Biochemist: A lone tyrosine sits among basic residues on a helix of our target, a type II toxin-antitoxin system HicA family toxin from Phreatobacter sp.

The target reads: MGRAAKLMAAARSGSSLSFRDFEALLAACGFRLRATSGSHRLWKHEGSGVKLSVQSDGKDAKRYQIRQFLAIVDTHDLTLDER

The starting minibinder, 94 residues long, reads: SEDEEEILAELRRAEGGSSEEFAALLAELVRDPEKARAAKRLLRRHPELMERLLRRHFGPEYFEDLVDFFKVAVDGEDEWFDAFIVSLHAPARQ

The two are predicted to dock like this:
Amino acid sequence: MGRAAKLMAAARSGSSLSFRDFEALLAACGFRLRATSGSHRLWKHEGSGVKLSVQSDGKDAKRYQIRQFLAIVDTHDLTLDER
Amino acid sequence: SEDEEEILAELRRAEGGSSEEFAALLAELVRDPEKARAAKRLLRRHPELMERLLRRHFGPEYFEDLVDFFKVAVDGEDEWFDAFIVSLHAPARQ
């Protein structure tokens, strides 16, 4: 199982993710960082045009933002871009 | 404008209504850029309306972060407002 797949599984299990790992997971799903404003980092999925803003909680990703990401993945049938 | 008055009525209904009514409005804003721009203009003038909607429809663990994001989004480029609407529309379940 590749790193991105392990991160996805951790996210779905409800495990905490570091903010760095969460952003790596976003990138692996085809999101690209579009802009920043203050502590907010705007990511955009090029294929669907869906946008998501994320913000760290110290070193960790915010749990509700992980849940928002998972909902987007399921709604838009996004897949991991692993090679 | 007439679009803004219609959106205001929808937002006030969502303020007193169910989470599904609020979600339906959000889905419409995701799909209709012209309506999203009208909503942004309206909420820039009446930020207290969005703050009340956020308090009603989201738990306390979300509220402060969403208000902070709303302030960035309503004063920023349209893409930030679009992202804000998506963040409300795509909760843990949708």

Structural biologist: All structures and mutation effects here come from a model's predictions, not from measurement. Each round mutates the running best, and only improvements carry forward. The starting design has no reliable placement on the target, so its contacts are unknown.

Biochemist: Is F69Y/E79A, in the binder's fifth and sixth helices, likely to harm binding?

Structural biologist: Yes, likely harmful. The binder remains unplaced, so no contact explains why.

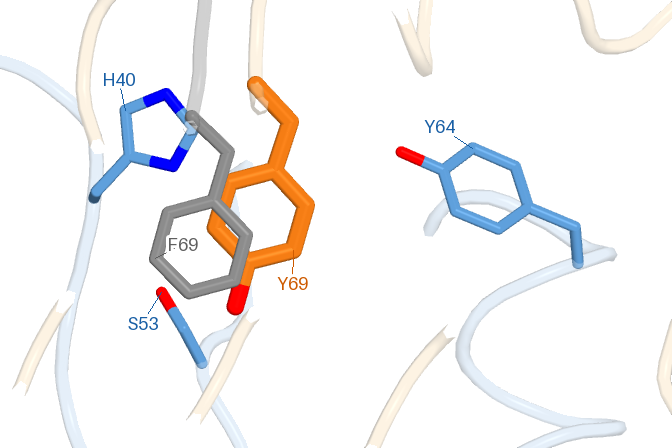
F69Y is shown near target H40, S53 and Y64, with the old side chain gray, the new one orange and target residues blue. Throughout, dashed lines are the polar contacts of just the one model drawn; only those that persist from model to model count as bonds in the text.

Biochemist: Should W80Y/Q94E, in helix 6 and the tail, bind worse than the running best?

Structural biologist: Yes, it is predicted to bind worse, again without a trustworthy structure to interpret.

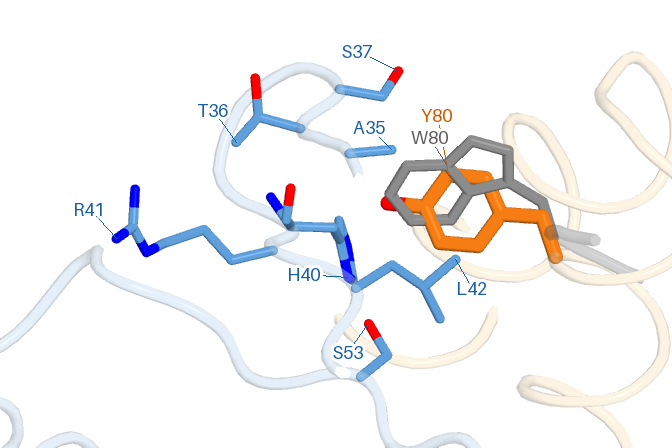
W80Y is shown with target residues including H40, L42 and S53.

Biochemist: Say whether S87T/P91L, both in helix 6, raises binding.

Structural biologist: It does in the prediction, and becomes the running best. A defined complex emerges, with both new residues against target Y64 and Q68, and T87 hydrogen-bonding to that glutamine. Removing proline may steady the helix, but either mutation could be responsible.

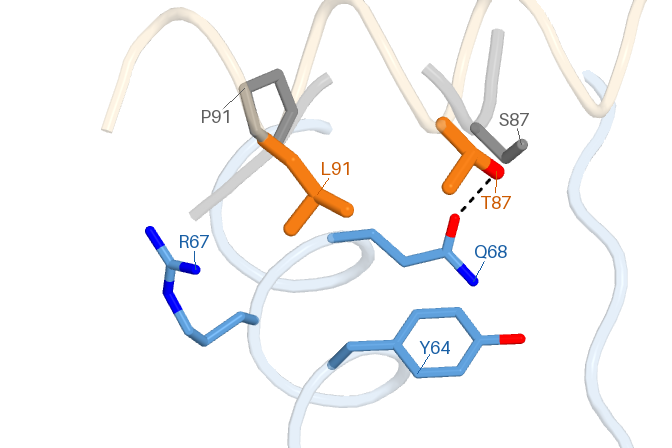
S87T/P91L is shown beside target Y64, R67 and Q68.

Biochemist: What would you expect from L66T/D68S/V72L/D82N? L66 rests on target Y64, D68 hydrogen-bonds to target H40, V72 leans on that histidine, and D82 forms a salt bridge with target K51.

Structural biologist: Expect much weaker binding. The placement becomes uncertain. Removing two acids may suit this basic surface poorly, though the four effects cannot be separated.

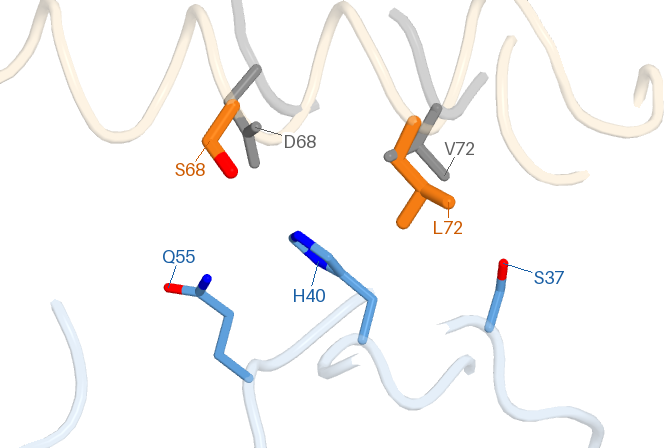
V72L and D68S are shown with target S37, H40 and Q55.

Biochemist: E79 lies against target L42 and K51, and A83 against target K51 and L52. Is E79V/A83Y harmful or helpful?

Structural biologist: Very harmful, the model suggests. No dependable complex remains, perhaps because tyrosine crowds the target's strand or because the acid is missed.

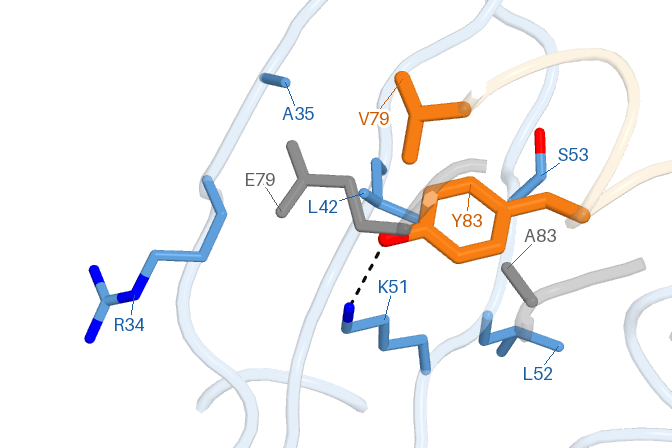
E79V/A83Y is shown with target residues including L42, K51 and L52.

Biochemist: E61, in a loop, has no consistent partner, while D68 has its bond to target H40. Does E61K/D68E tend to improve or spoil binding?

Structural biologist: It tends to spoil predicted binding, leaving the placement unclear. Lysine may be unwelcome near a basic target, or the longer acid may fit poorly.

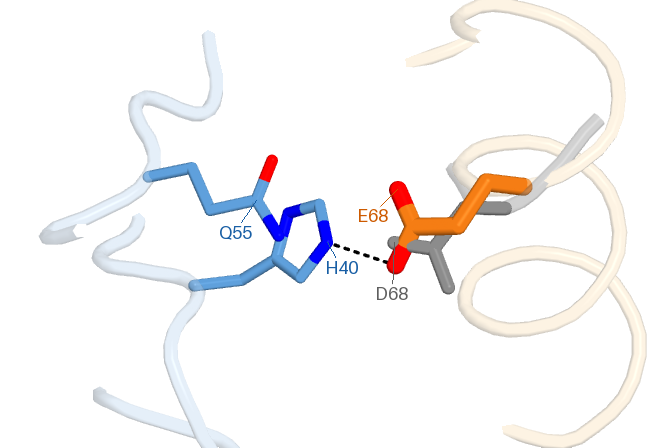
D68E is shown near target H40 and Q55.

Biochemist: Y62 lies against target Y64 and hydrogen-bonds to target R67. Is Y62R likely to be harmful?

Structural biologist: Yes, likely harmful. The binder no longer settles clearly, plausibly because a positive charge replaces the ring beside a target arginine.

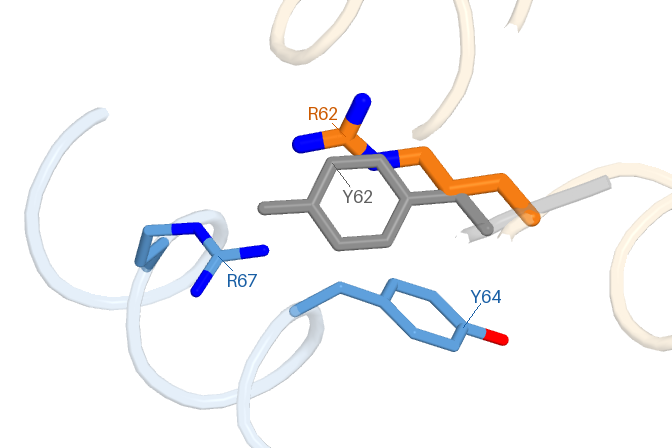
Y62R is shown with target Y64 and R67.

Biochemist: Should Y62Q, replacing that same tyrosine, bind worse than the running best?

Structural biologist: Yes, it should, and its modelled placement is also unreliable. Glutamine is neutral, so losing the aromatic side chain explains both rounds better than repulsion alone.

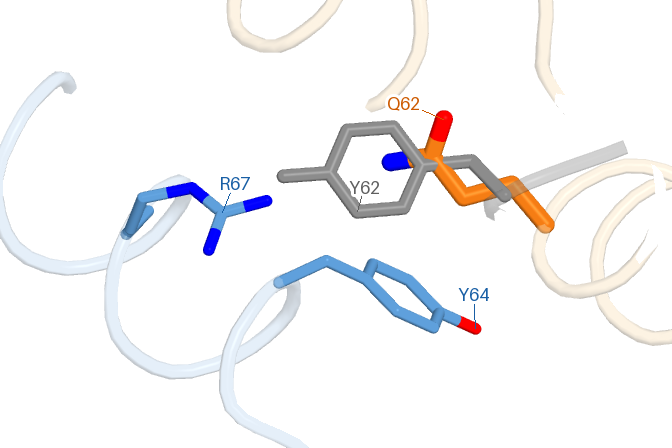
Y62Q is shown with target Y64 and R67.

Biochemist: D82 pairs with target K51. Say whether D82E raises binding.

Structural biologist: It does, by prediction, and is carried forward. The salt bridge persists, and the extra methylene may let the acid reach the lysine more comfortably.

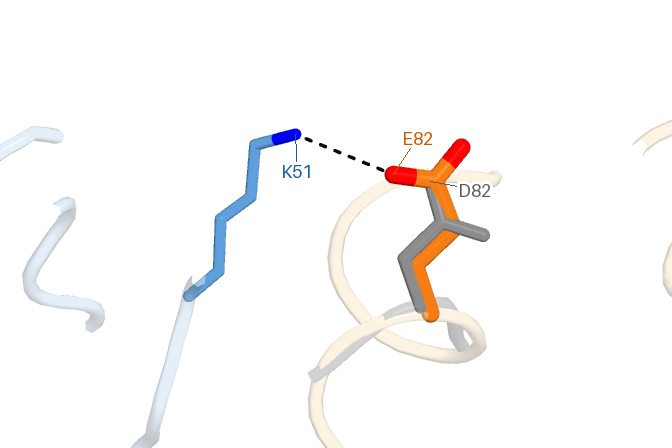
D82E is shown beside target K51.

Biochemist: D65 touches target Y64 and salt-bridges target K62, while E82 holds target K51. What would you expect from D65S/E82T?

Structural biologist: Expect far weaker binding. S65 still touches target Y64, but both bridges vanish. Binder E79, A83 and V86 also lose target R34, L52 and I72, respectively, suggesting that the charge pairs help seat the wider interface.

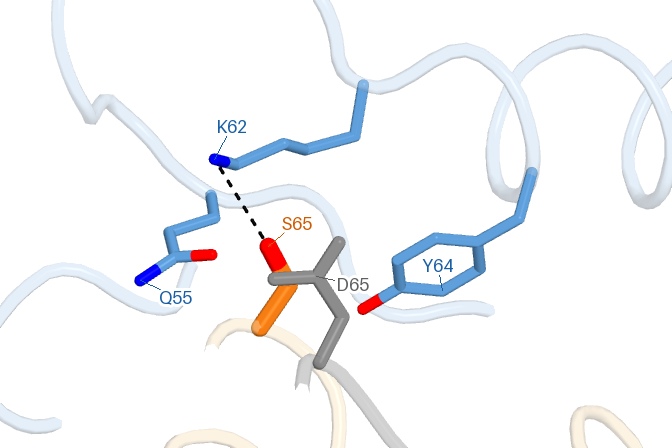
D65S is shown with target Q55, K62 and Y64.

Biochemist: V30, in helix 2, makes no lasting target contact, and F69 presses on target H40 and S53. Is V30E/F69A harmful or helpful?

Structural biologist: Helpful, the prediction says, so both stay. E30 has no target partner, and A69 only grazes target H40 and Y64. Binder D68 loses its bond to target H40, but binder E79 gains a bridge to target K51 and binder W80 reaches target S53. Removing the ring may let helix 6 settle, though neither mutation is tried alone.

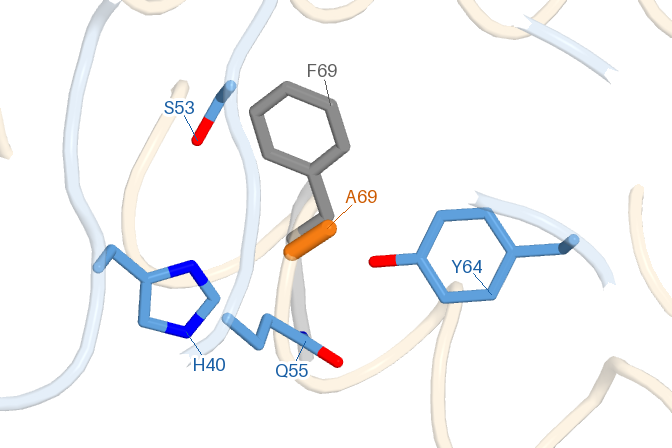
F69A is shown with target H40, S53, Q55 and Y64.

Biochemist: E79 bridges target R34 and K51, E82 shares that lysine, and T87 and L91 cover target Y64 and Q68. Does E79F/E82L/T87L/L91S tend to improve or spoil binding?

Structural biologist: It is predicted to spoil it badly, leaving no convincing complex. Greasy side chains cannot replace salt bridges or a hydrogen bond, and serine offers little packing, so several losses probably combine.

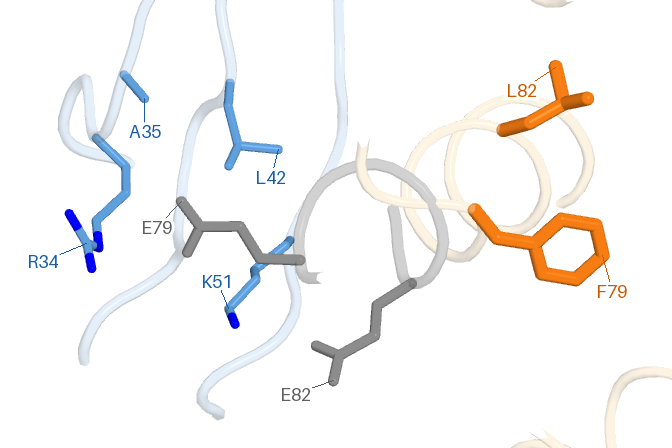
E79F and E82L, overlaid on the earlier design's pose, are shown with target R34, A35, L42 and K51.

Biochemist: A83 nestles against target K51 and L52. Is A83I likely to be harmful?

Structural biologist: Yes, likely very harmful. Isoleucine meets target L42 and S53 instead, binder E79 loses its bridge to target R34, and binder W80 leaves target A35 and T36. Bulk here seems to displace the helix, consistent with the round containing A83Y.

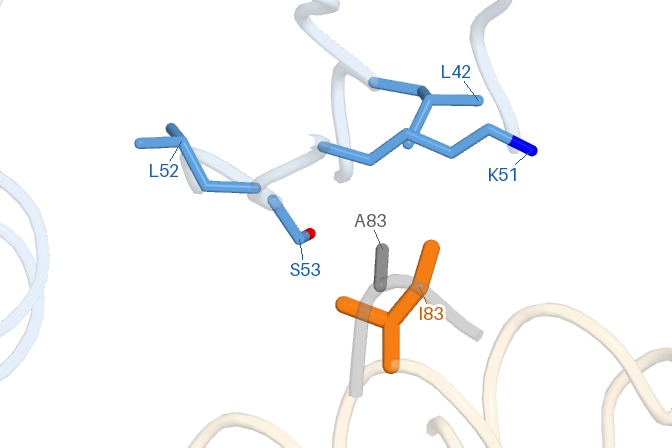
A83I is shown with target L42, K51, L52 and S53.

Biochemist: Y62 contacts target Y64 and R67, and E79 contacts target R34, L42 and K51. Should Y62R/E79F bind worse than the running best?

Structural biologist: Yes, far worse in the model, with no clear placement. Y62R is already unfavorable alone in an earlier design, and removing the acid probably adds to the cost.

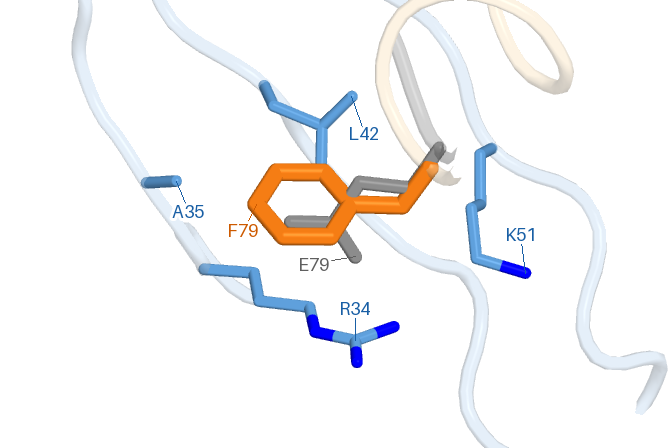
E79F is shown with target R34, A35, L42 and K51.

Biochemist: H46 sits in a loop with no regular target contact. Say whether H46D raises binding.

Structural biologist: It doesn't; predicted binding is flat. Aspartate finds no partner either, so histidine stays.

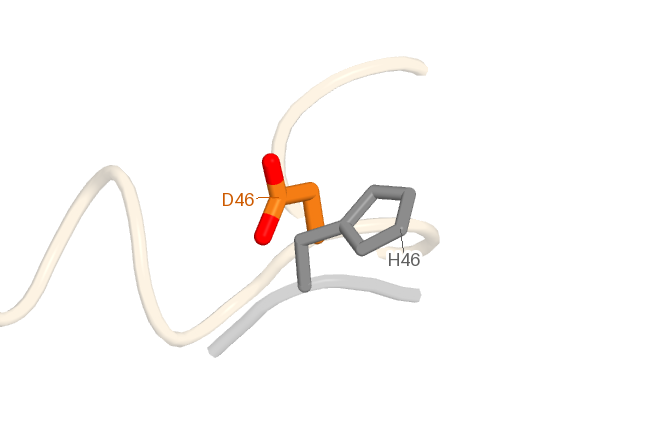
H46D is shown with no target residue close enough to draw.

Biochemist: What would you expect from S19A, at a helix 2 position that doesn't engage the target?

Structural biologist: Expect roughly unchanged binding, presumably because alanine also lies outside the interface. Serine stays.

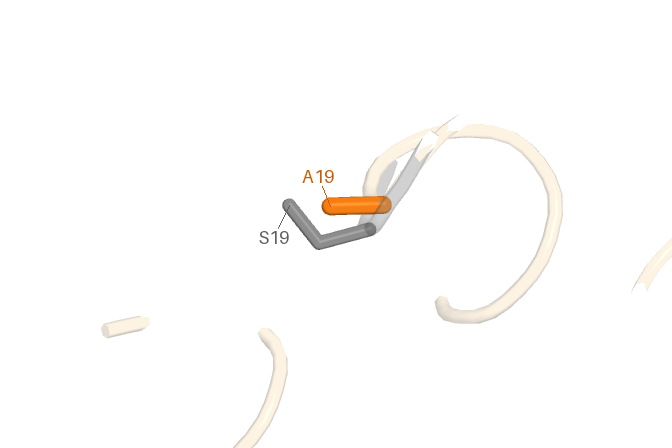
S19A is shown with no target residue nearby.

Biochemist: E61 brushes target R63, while W80 lies across target A35 to S37, H40 to L42, and S53. Is E61Y/W80I harmful or helpful?

Structural biologist: Very harmful, by prediction, and the placement becomes doubtful. Isoleucine probably cannot cover the tryptophan's broad patch, although E61Y may contribute.

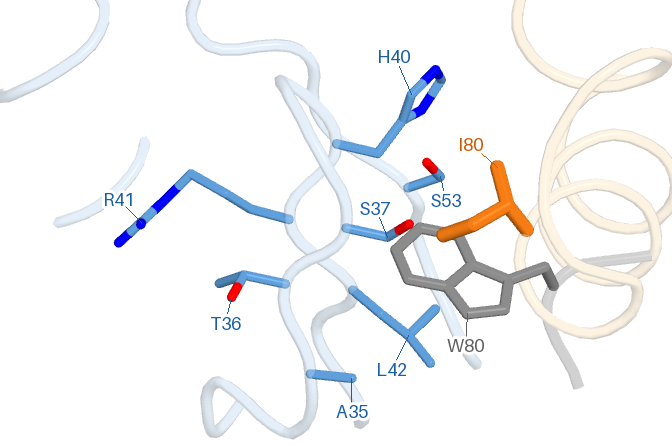
W80I is shown with target residues including A35, H40, L42 and S53.

Biochemist: With W80 on that patch and E82 paired to target K51, does W80Y/E82D tend to improve or spoil binding?

Structural biologist: It tends to spoil modelled binding severely. Y80 hydrogen-bonds to the backbone of target S37 but covers less surface, and D82 loses the lysine. Binder V86 and R93 also lose packing against target I72 and T75, respectively. Both replacements may simply be too small.

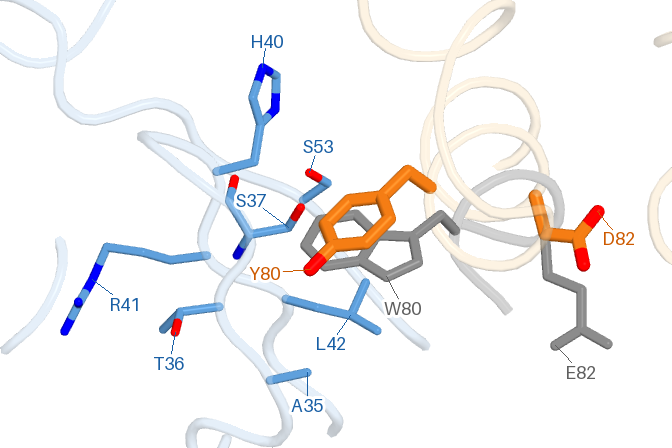
W80Y/E82D is shown with target residues including S37, H40 and L42.

Biochemist: Is I7L/A69V/K71R/I85V likely to be harmful? Of these positions, only A69 reaches the target, skimming its H40 and Y64.

Structural biologist: No, likely beneficial, and all four are kept. V69 rests against target Y64, which binder L66 now leaves, while the other three make no consistent target contact. Valine may add packing without phenylalanine's bulk, but its contribution is not isolated.

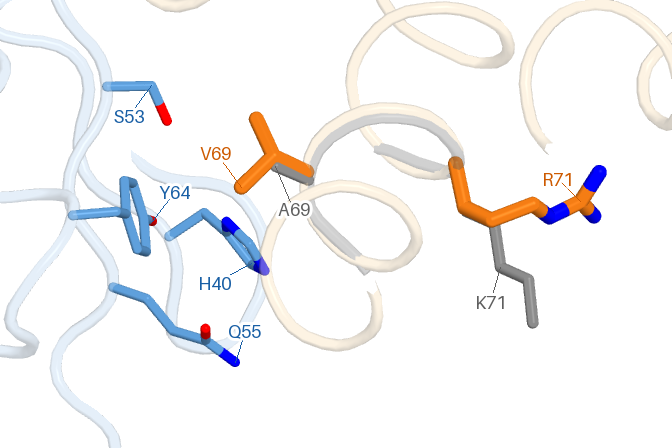
A69V and K71R are shown with target H40, S53, Q55 and Y64.

Biochemist: Which design is best overall?

Structural biologist: That one, with a confidently modelled interface and far better predicted binding than the start. It carries I7L/V30E/F69V/K71R/D82E/I85V/S87T/P91L and reads: SEDEEELLAELRRAEGGSSEEFAALLAELERDPEKARAAKRLLRRHPELMERLLRRHFGPEYFEDLVDVFRVAVDGEDEWFEAFVVTLHALARQ

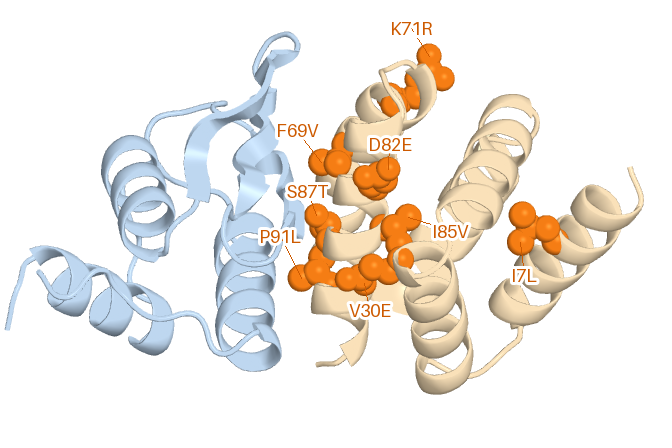
The final complex shows the target in pale blue and the binder in pale orange, with side chains that differ from the start as orange spheres.

Biochemist: So what does this target want from a binder?

Structural biologist: The predictions favor two helices combining close packing with well-placed acids. Target Y64 is surrounded by the binder's aromatic Y62, modestly sized V69, T87 and hydrophobic L91, with hydrogen bonds to target R67 and Q68 alongside. Against the target's strands, they favor a broad tryptophan at binder position 80 and a small alanine at 83.

Binder E79 and E82 pair with target K51, with glutamate preferred over aspartate at 82, while binder D65 and E61 meet target K62 and R63. The predictions argue against stripping those acids, shrinking the tryptophan, enlarging the alanine or removing the ring at 62. The evidence is cleanest at binder positions 62, 82 and 83, where single mutations isolate the effect.